A minibinder against a DjlA N-terminal domain protein

A tryptophan with acidic side chains around it marks this site on the co-chaperone DjlA N-terminal domain-containing protein from Myxococcota. The surface is mostly helical and also presents tyrosines, aliphatic residues and an arginine. The starting design, a minibinder of 88 residues, meets it mainly through its first two helices. All structures and outcomes here are computed predictions, and none is a laboratory measurement.

Target sequence: MALPPQSIIALQAVKLTHDELLALAGSARVMVFADGEFSEGEVAIVERMGEELGLDDLRWRAIWKEAREAFAADRSALEAAAAVARPEAQEVIYEQLYVLATDGTIVDAEWDILEWLDETWRARGDG

Starting binder: SEEAERRRKRIARLFRLIFKRFGPSLSFETQMRFARVIWLALNARPEVREAVERFERFLERLLEREAVDDAYVRRELEGILEILERNR

Here is the predicted structure of the unmutated complex.
């Protein structure tokens, strides 16, 4: 009666590159401000995201800070995520952003971002 | 194909409705399983179409309920996930 581990994404040993981590942090930042507020529930999920990715707190905080400084506009953060080419990295980014979208009140803007990323990755992968 | 795209959009729409209605009652562990199943279903190869259709029907059944049990949902997702993961 073995069930899959609850953090299967991290157990696939998928390590994101620095640029992929920046794209994830940047797009995560867009997600948490989609309704204009950054809730306490979202803070907890962002902290858990670092743990799920196998990062120590100091490194994850540094990546988050760098992403905030690197992406002046929401569009540039989302385009960085869309530029991620590795399917396994796309899967990790999608799933982590998905969890953010499920926190508290679910906002259509967050689901629009997830759908846009999925469609964009698929379109560019087909080309 | 156009048919595959229509199915992806329908699954995404059903899923969005599920989370708006039942999201707060689902545990983090169940949400992680949903995230993985959604990704695999949206990116599924034609060979696993039957599993994707089973997932779609599962979402439809959930929308017919007034409430959902977290353990029930998690167990159903684990069954679907096993099939999709084997045929990744």
């Amino acid at each position: 009666m073995a069930l899959p581990p609850q953090s299967i994404i991290a157990l696939q040993a998928v390590k994101l590159t620095h640029d992929e981590l920046l794209a994830l942090a940047g797009s995560a930042r867009v997600m948490v401000f989609a309704d204009g507020e950054f809730s306490e529930g979202e803070v907890a999920i962002v902290e858990r995201m670092g743990e799920e990715l196998g990062l120590d707190d100091l490194r994850w905080r540094a990546i988050w800070k760098e992403a905030r400084e690197a992406f002046a506009a929401d569009r540039s953060a989302l385009e960085a995520a869309a530029a991620v080419a590795r399917p396994e990295a796309q899967e990790v980014i999608y799933e982590q952003l998905y969890v953010l979208a499920t926190d508290g009140t679910i906002v259509d803007a967050e689901w629009d971002i997830l759908e846009w990323l999925d469609e964009t990755w698929r379109a560019r992968g087909d080309g | 194909s156009e048919e595959a795209e229509r199915r992806r959009k329908r699954i995404a729409r059903l899923f969005r409705l599920i989370f708006k209605r039942f999201g707060p009652s689902l545990s983090f562990e169940t949400q992680m399983r949903f995230a993985r199943v959604i990704w695999l279903a949206l990116n599924a190869r034609p060979e696993v179409r039957e599993a994707v259709e089973r997932f779609e029907r599962f979402l439809e059944r959930l929308l017919e309920r007034e409430a959902v049990d977290d353990a029930y949902v998690r167990r159903e997702l684990e069954g679907i996930l096993e099939i999709l993961e084997r045929n990744r």

Every mutation is in the binder. Each mutant is made from the best design so far, called the reference, and compared with it. The starting design is the first reference.

Tyrosine in place of Arg16 is predicted to weaken binding greatly. This arginine, on the first helix, lies against the target's Trp111 and forms salt bridges with its Asp108, Asp112 and Glu115. Tyrosine offers a ring but no positive charge, which probably explains why the mutant cannot be placed reliably on the target.

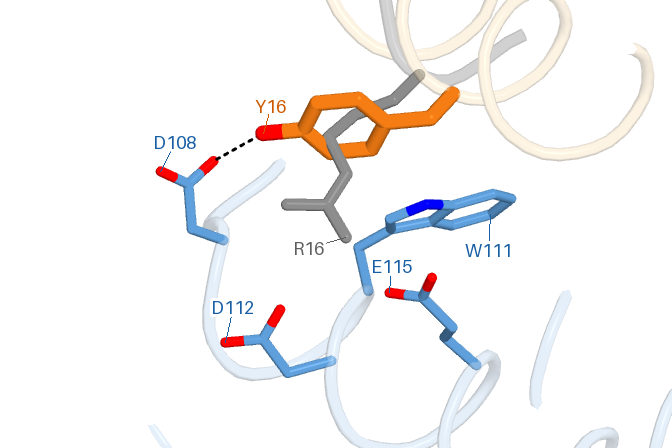
Tyrosine (orange) in place of Arg16 (gray), with target Asp108, Trp111, Asp112 and Glu115 in blue. Throughout, dashed lines are the polar contacts of just the one model drawn; the text follows the consensus of the predictions, so the two can differ.

Isoleucine in place of Leu42 scores far below the reference. The leucine, on the second helix, makes a backbone hydrogen bond to the target's Arg122, whereas the mutant has no dependable bound structure. Branching next to the backbone may suit the helix less well, but the hydrogen bond itself does not explain the loss.

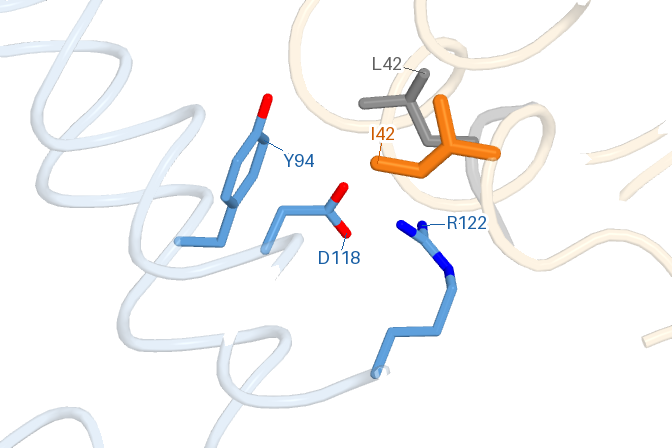
Isoleucine in place of Leu42, with target Tyr94, Asp118 and Arg122.

With methionine in place of Leu42, the modelled interface deteriorates sharply. Methionine suits a helix and could make the same backbone bond to the target's Arg122, yet the binder's position becomes uncertain. The contacts offer no reason.

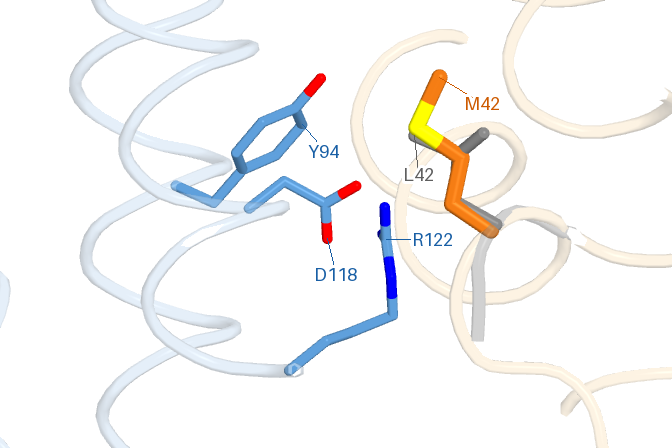
Methionine in place of Leu42, with target Tyr94, Asp118 and Arg122.

Proline in place of Gln31 is predicted to weaken binding severely. The glutamine rests on the target's Thr102, and no convincing complex emerges after the change. Proline lacks a backbone amide hydrogen and may distort the second helix, besides removing a polar side chain.

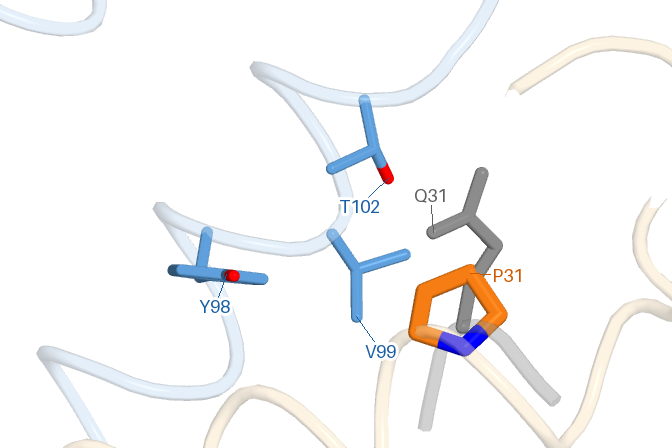
Proline in place of Gln31, with target Tyr98, Val99 and Thr102.

Tryptophan in place of Phe19 scores far below the reference. The phenylalanine, on the first helix, fits among the target's Tyr98, Thr102, Ile106 and Trp111. The larger ring may crowd this patch, though the mutant's placement is too doubtful to show a clash.

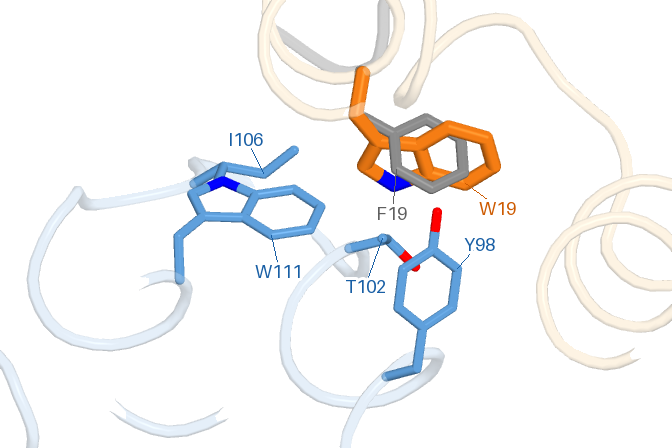
Tryptophan in place of Phe19, with target Tyr98, Thr102, Ile106 and Trp111.

Glutamate in place of Leu42 is predicted to weaken binding greatly. The complex becomes ill defined, so the backbone bond to the target's Arg122 can no longer be traced. A negative charge near the target's Asp118 may contribute, but neutral replacements also fare poorly in this reference.

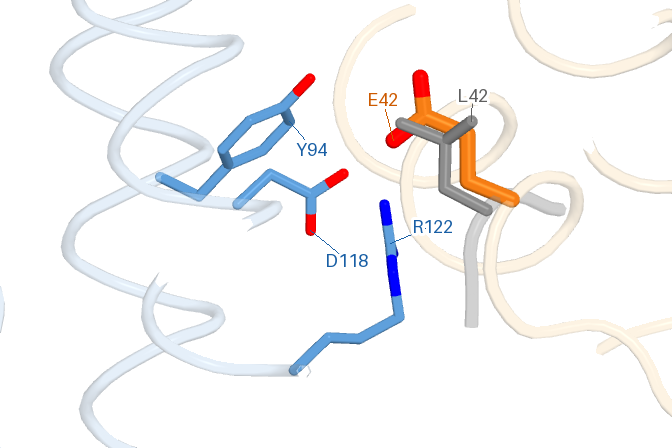
Glutamate in place of Leu42, with target Tyr94, Asp118 and Arg122.

With threonine in place of Arg8 and serine in place of Ala35, the modelled interface deteriorates severely. Arg8 lies against the target's Arg122 despite their like charges, and Ala35 sits against its Glu95 and Tyr98. The mutant finds no settled position. Lost packing or a poorly accommodated hydroxyl could be responsible, and the two mutations cannot be separated.

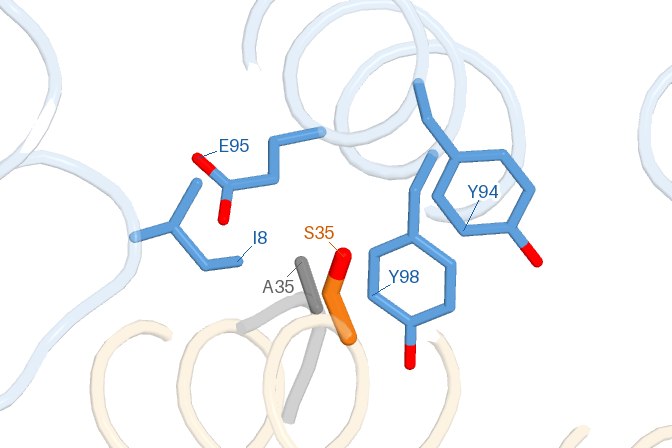
Serine in place of Ala35, with target Ile8, Tyr94, Glu95 and Tyr98.

Lysine in place of Asn43 scores far below the reference. The asparagine, on the second helix, forms a hydrogen bond with the target's Asp118. Lysine could in principle pair with that acid, but no trustworthy complex results, so a complementary charge alone appears insufficient.

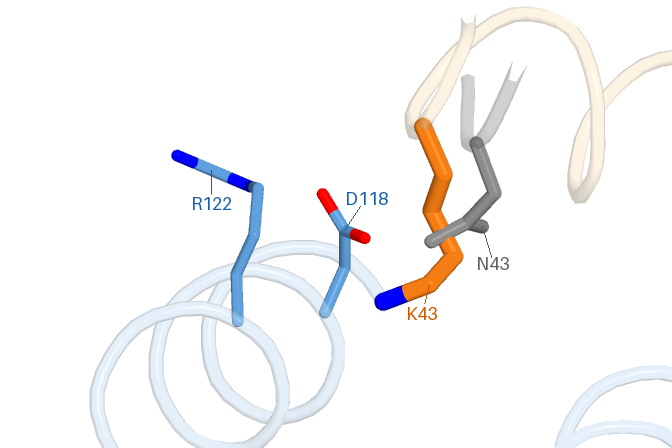
Lysine in place of Asn43, with target Asp118 and Arg122.

Tyrosine in place of Lys20, together with isoleucine in place of Phe34, is predicted to weaken binding greatly. The pair removes a salt bridge to the target's Asp108 and an aromatic contact with its Tyr98, leaving the bound arrangement unresolved. This mutant alone cannot show which loss matters.

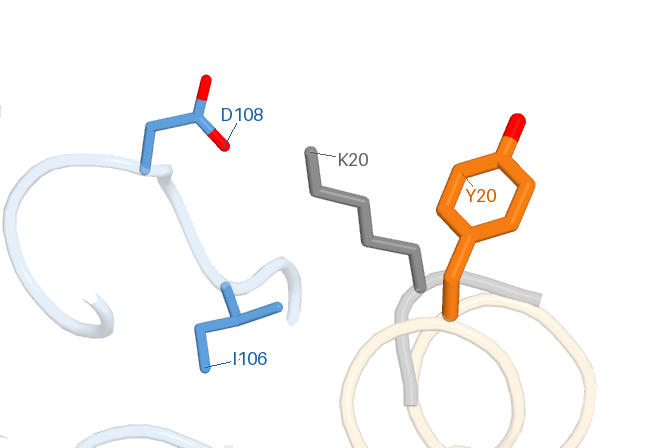
Tyrosine in place of Lys20, with target Ile106 and Asp108.

Leucine in place of Gln31 scores far below the reference. Where glutamine meets the target's Thr102, no reliable contact can be assigned to leucine. Since leucine favors helices and fares poorly as proline does, the polar amide or the shape of glutamine probably matters in itself.

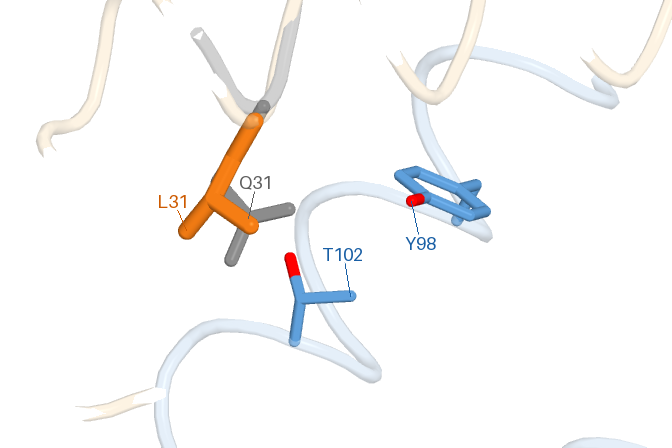
Leucine in place of Gln31, with target Tyr98 and Thr102.

Arginine in place of Glu85 is predicted to weaken binding. Neither residue at this position on the fourth helix keeps a consistent contact with the target, so the contacts leave the cost of the charge reversal unexplained.

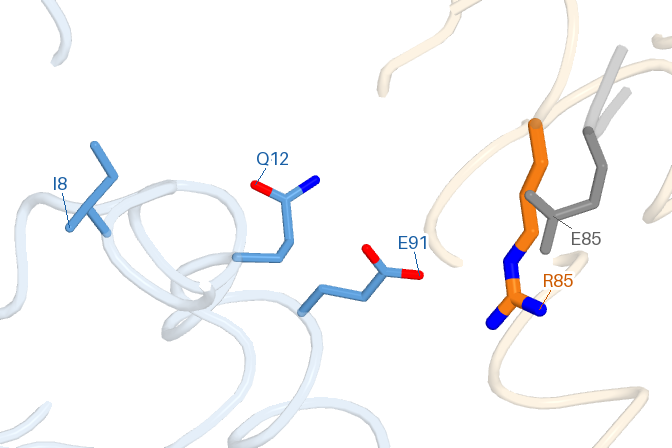
Arginine in place of Glu85, with target Ile8, Gln12 and Glu91.

With lysine in place of Arg16 and glutamate in place of Phe28, the modelled interface deteriorates sharply. Lysine keeps the charge but lacks the flat guanidinium group suited to the acids around the target's Trp111. Glutamate removes a ring that lies on the target's Arg48 and Val99. Either change could account for the absence of a well-defined complex.

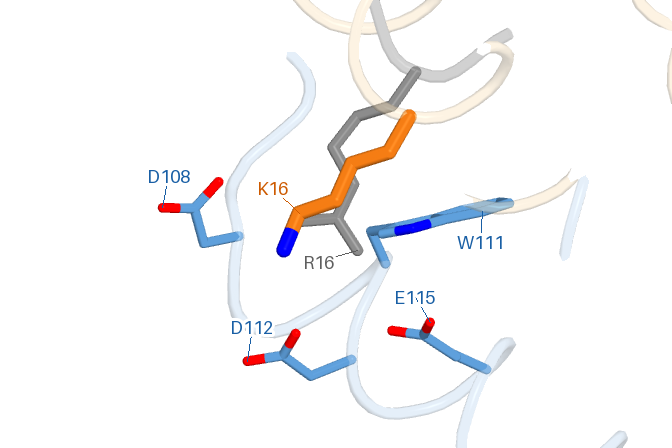
Lysine in place of Arg16, with target Asp108, Trp111, Asp112 and Glu115.

Arginine in place of Asn43 is predicted to strengthen binding, and this mutant becomes the reference. The hydrogen bond to the target's Asp118 gives way to a salt bridge, and the new side chain lies against the target's Arg122 despite the like charge. Guanidinium groups can stack on one another, which may be why arginine is accepted where lysine is not. Elsewhere, binder Met32 gains contact with target Glu95, and binder Trp39 gains a hydrogen bond to target Glu91.

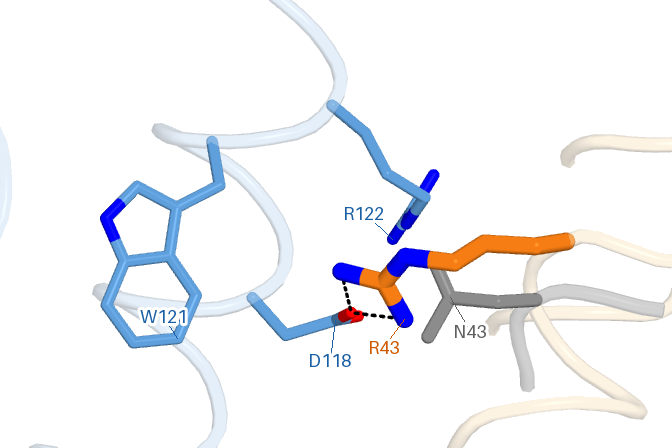
Arginine in place of Asn43, with target Asp118, Trp121 and Arg122.

Leucine in place of Phe19, together with tyrosine in place of Lys20, scores above the reference, and both mutations are carried forward. Beforehand, Phe19 touches the target's Ala101, Thr102, Ile106 and Trp111, and of these the smaller leucine keeps only Trp111. The tyrosine covers target Ile106 and exchanges the lysine's salt bridge to target Asp108 for a hydrogen bond. The neighbors seem to share the patch, and neither can be credited alone. The earlier loss with this same tyrosine may therefore owe more to its partner, isoleucine in place of Phe34.

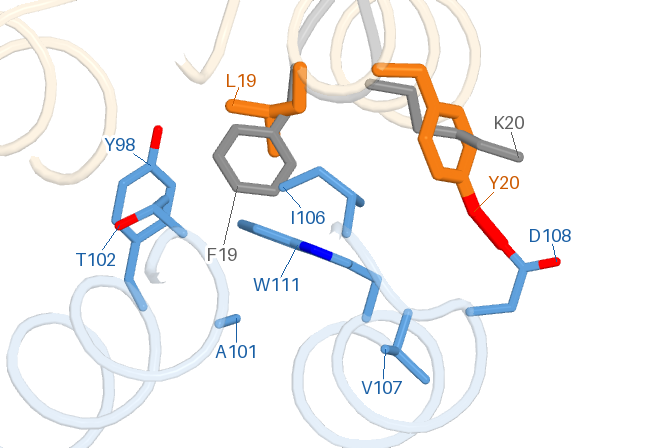
Leucine in place of Phe19 and tyrosine in place of Lys20, with target residues including Thr102, Ile106, Asp108 and Trp111.

With glutamine in place of Ala12 and threonine in place of Ile38, the modelled interface deteriorates. Glutamine makes fuller contact with the target's Glu115 than alanine does, while threonine, like isoleucine, only grazes its Tyr94. These contacts do not explain the decline, and neither mutation is tested alone.

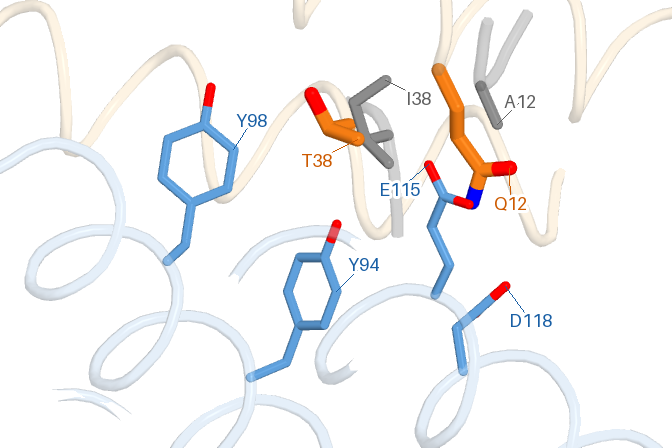
Glutamine in place of Ala12 and threonine in place of Ile38, with target Tyr94, Tyr98, Glu115 and Asp118.

Glutamate in place of Arg16 is predicted to weaken binding greatly. The salt bridges and the contact with the target's Trp111 disappear, and a negative charge now sits near its Asp108, where repulsion is likely. A new contact between binder Phe28 and target Glu52 does not compensate.

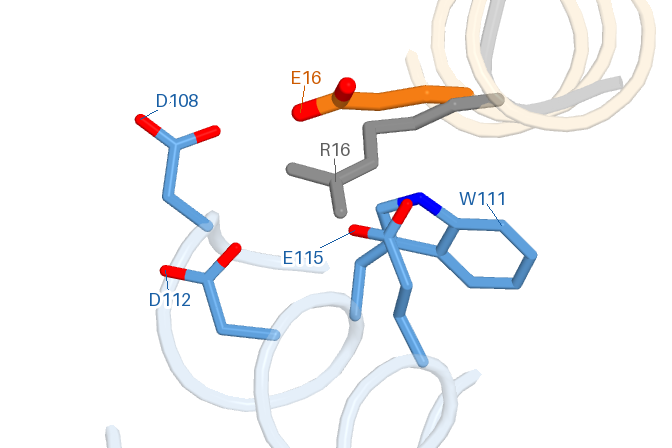
Glutamate in place of Arg16, with target Asp108, Trp111, Asp112 and Glu115.

Asparagine in place of Arg10 scores about level with the reference and is not kept. Neither side chain at this position on the first helix engages the target consistently, which fits the neutral result.

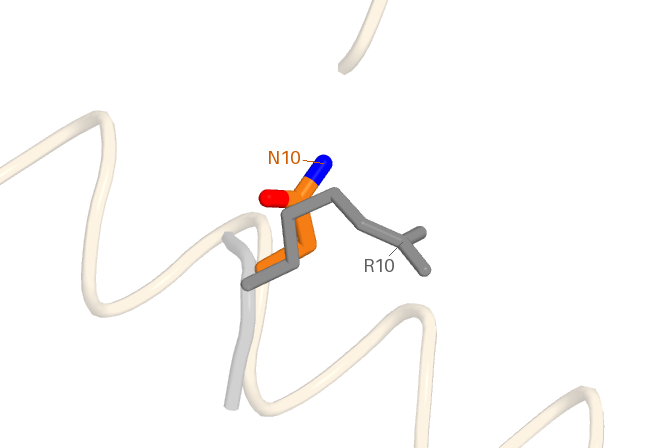
Asparagine in place of Arg10, with no target residue near enough to draw.

Methionine in place of Leu42 scores far above the current reference and is kept. In this background leucine only brushes the target's Asp118 and Arg122, whereas the longer, more flexible methionine settles against both. The same mutation is strongly unfavorable in the starting design. The adjacent binder Arg43, which engages the same target residues, may prepare the site, although the mutations at positions 19 and 20 are also present.

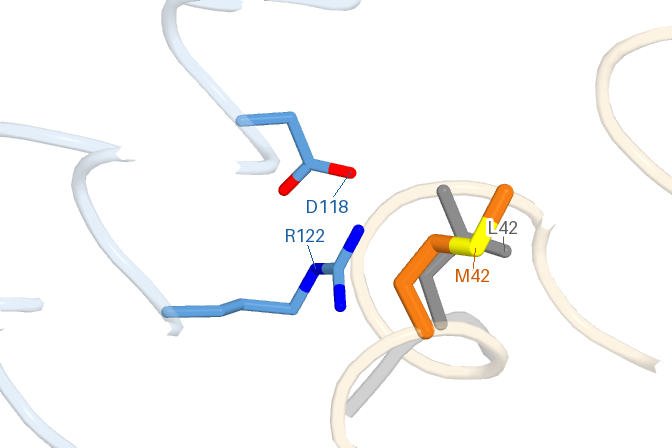
Methionine in place of Leu42, with target Asp118 and Arg122.

This last mutant is the best design overall, with Leu19, Tyr20, Met42 and Arg43 as its changes from the start. It scores far above the starting design, and its interface is predicted with confidence.

Final binder: SEEAERRRKRIARLFRLILYRFGPSLSFETQMRFARVIWLAMRARPEVREAVERFERFLERLLEREAVDDAYVRRELEGILEILERNR

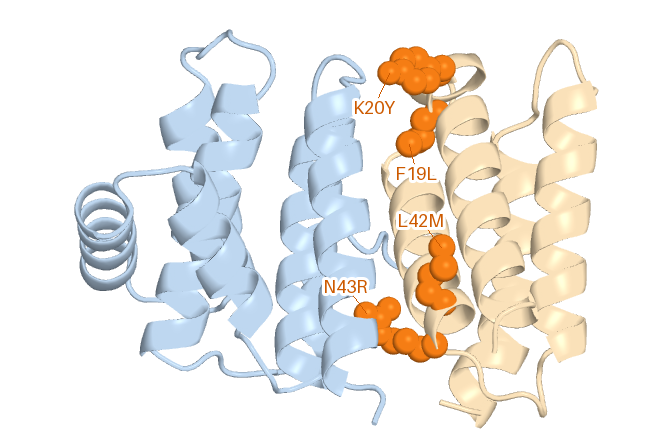
The final complex, with the target pale blue, the binder pale orange and the side chains that differ from the start as orange spheres.

On the binder's first helix, the predictions favor arginine at position 16, lying on the target's Trp111 and pairing with its Asp108, Asp112 and Glu115. Binder Phe15 adds a ring against target Tyr98 and Trp111. Leucine at position 19 with tyrosine at 20 suits the target's Ile106 and Trp111 while keeping a polar link to its Asp108.

On the second helix, they favor glutamine at position 31, which in the final model forms hydrogen bonds with the target's Tyr98. They also favor arginine at 43 and, once the other changes are in place, methionine at 42, both against target Asp118 and Arg122. Binder Trp39, never varied, spans target Gln90, Glu91, Tyr94 and Trp121. Keeping the binder's Phe28, Phe34, Ala35 and Ile38 is prudent, though each is tested only in a double mutant.

The predictions disfavor tyrosine or an acid at binder position 16, a larger ring at 19, proline or leucine at 31 and, at least in the starting background, isoleucine or glutamate at 42 and lysine at 43. Such verdicts depend on the surrounding residues, so a rejected mutation can deserve another test once its neighbors have changed.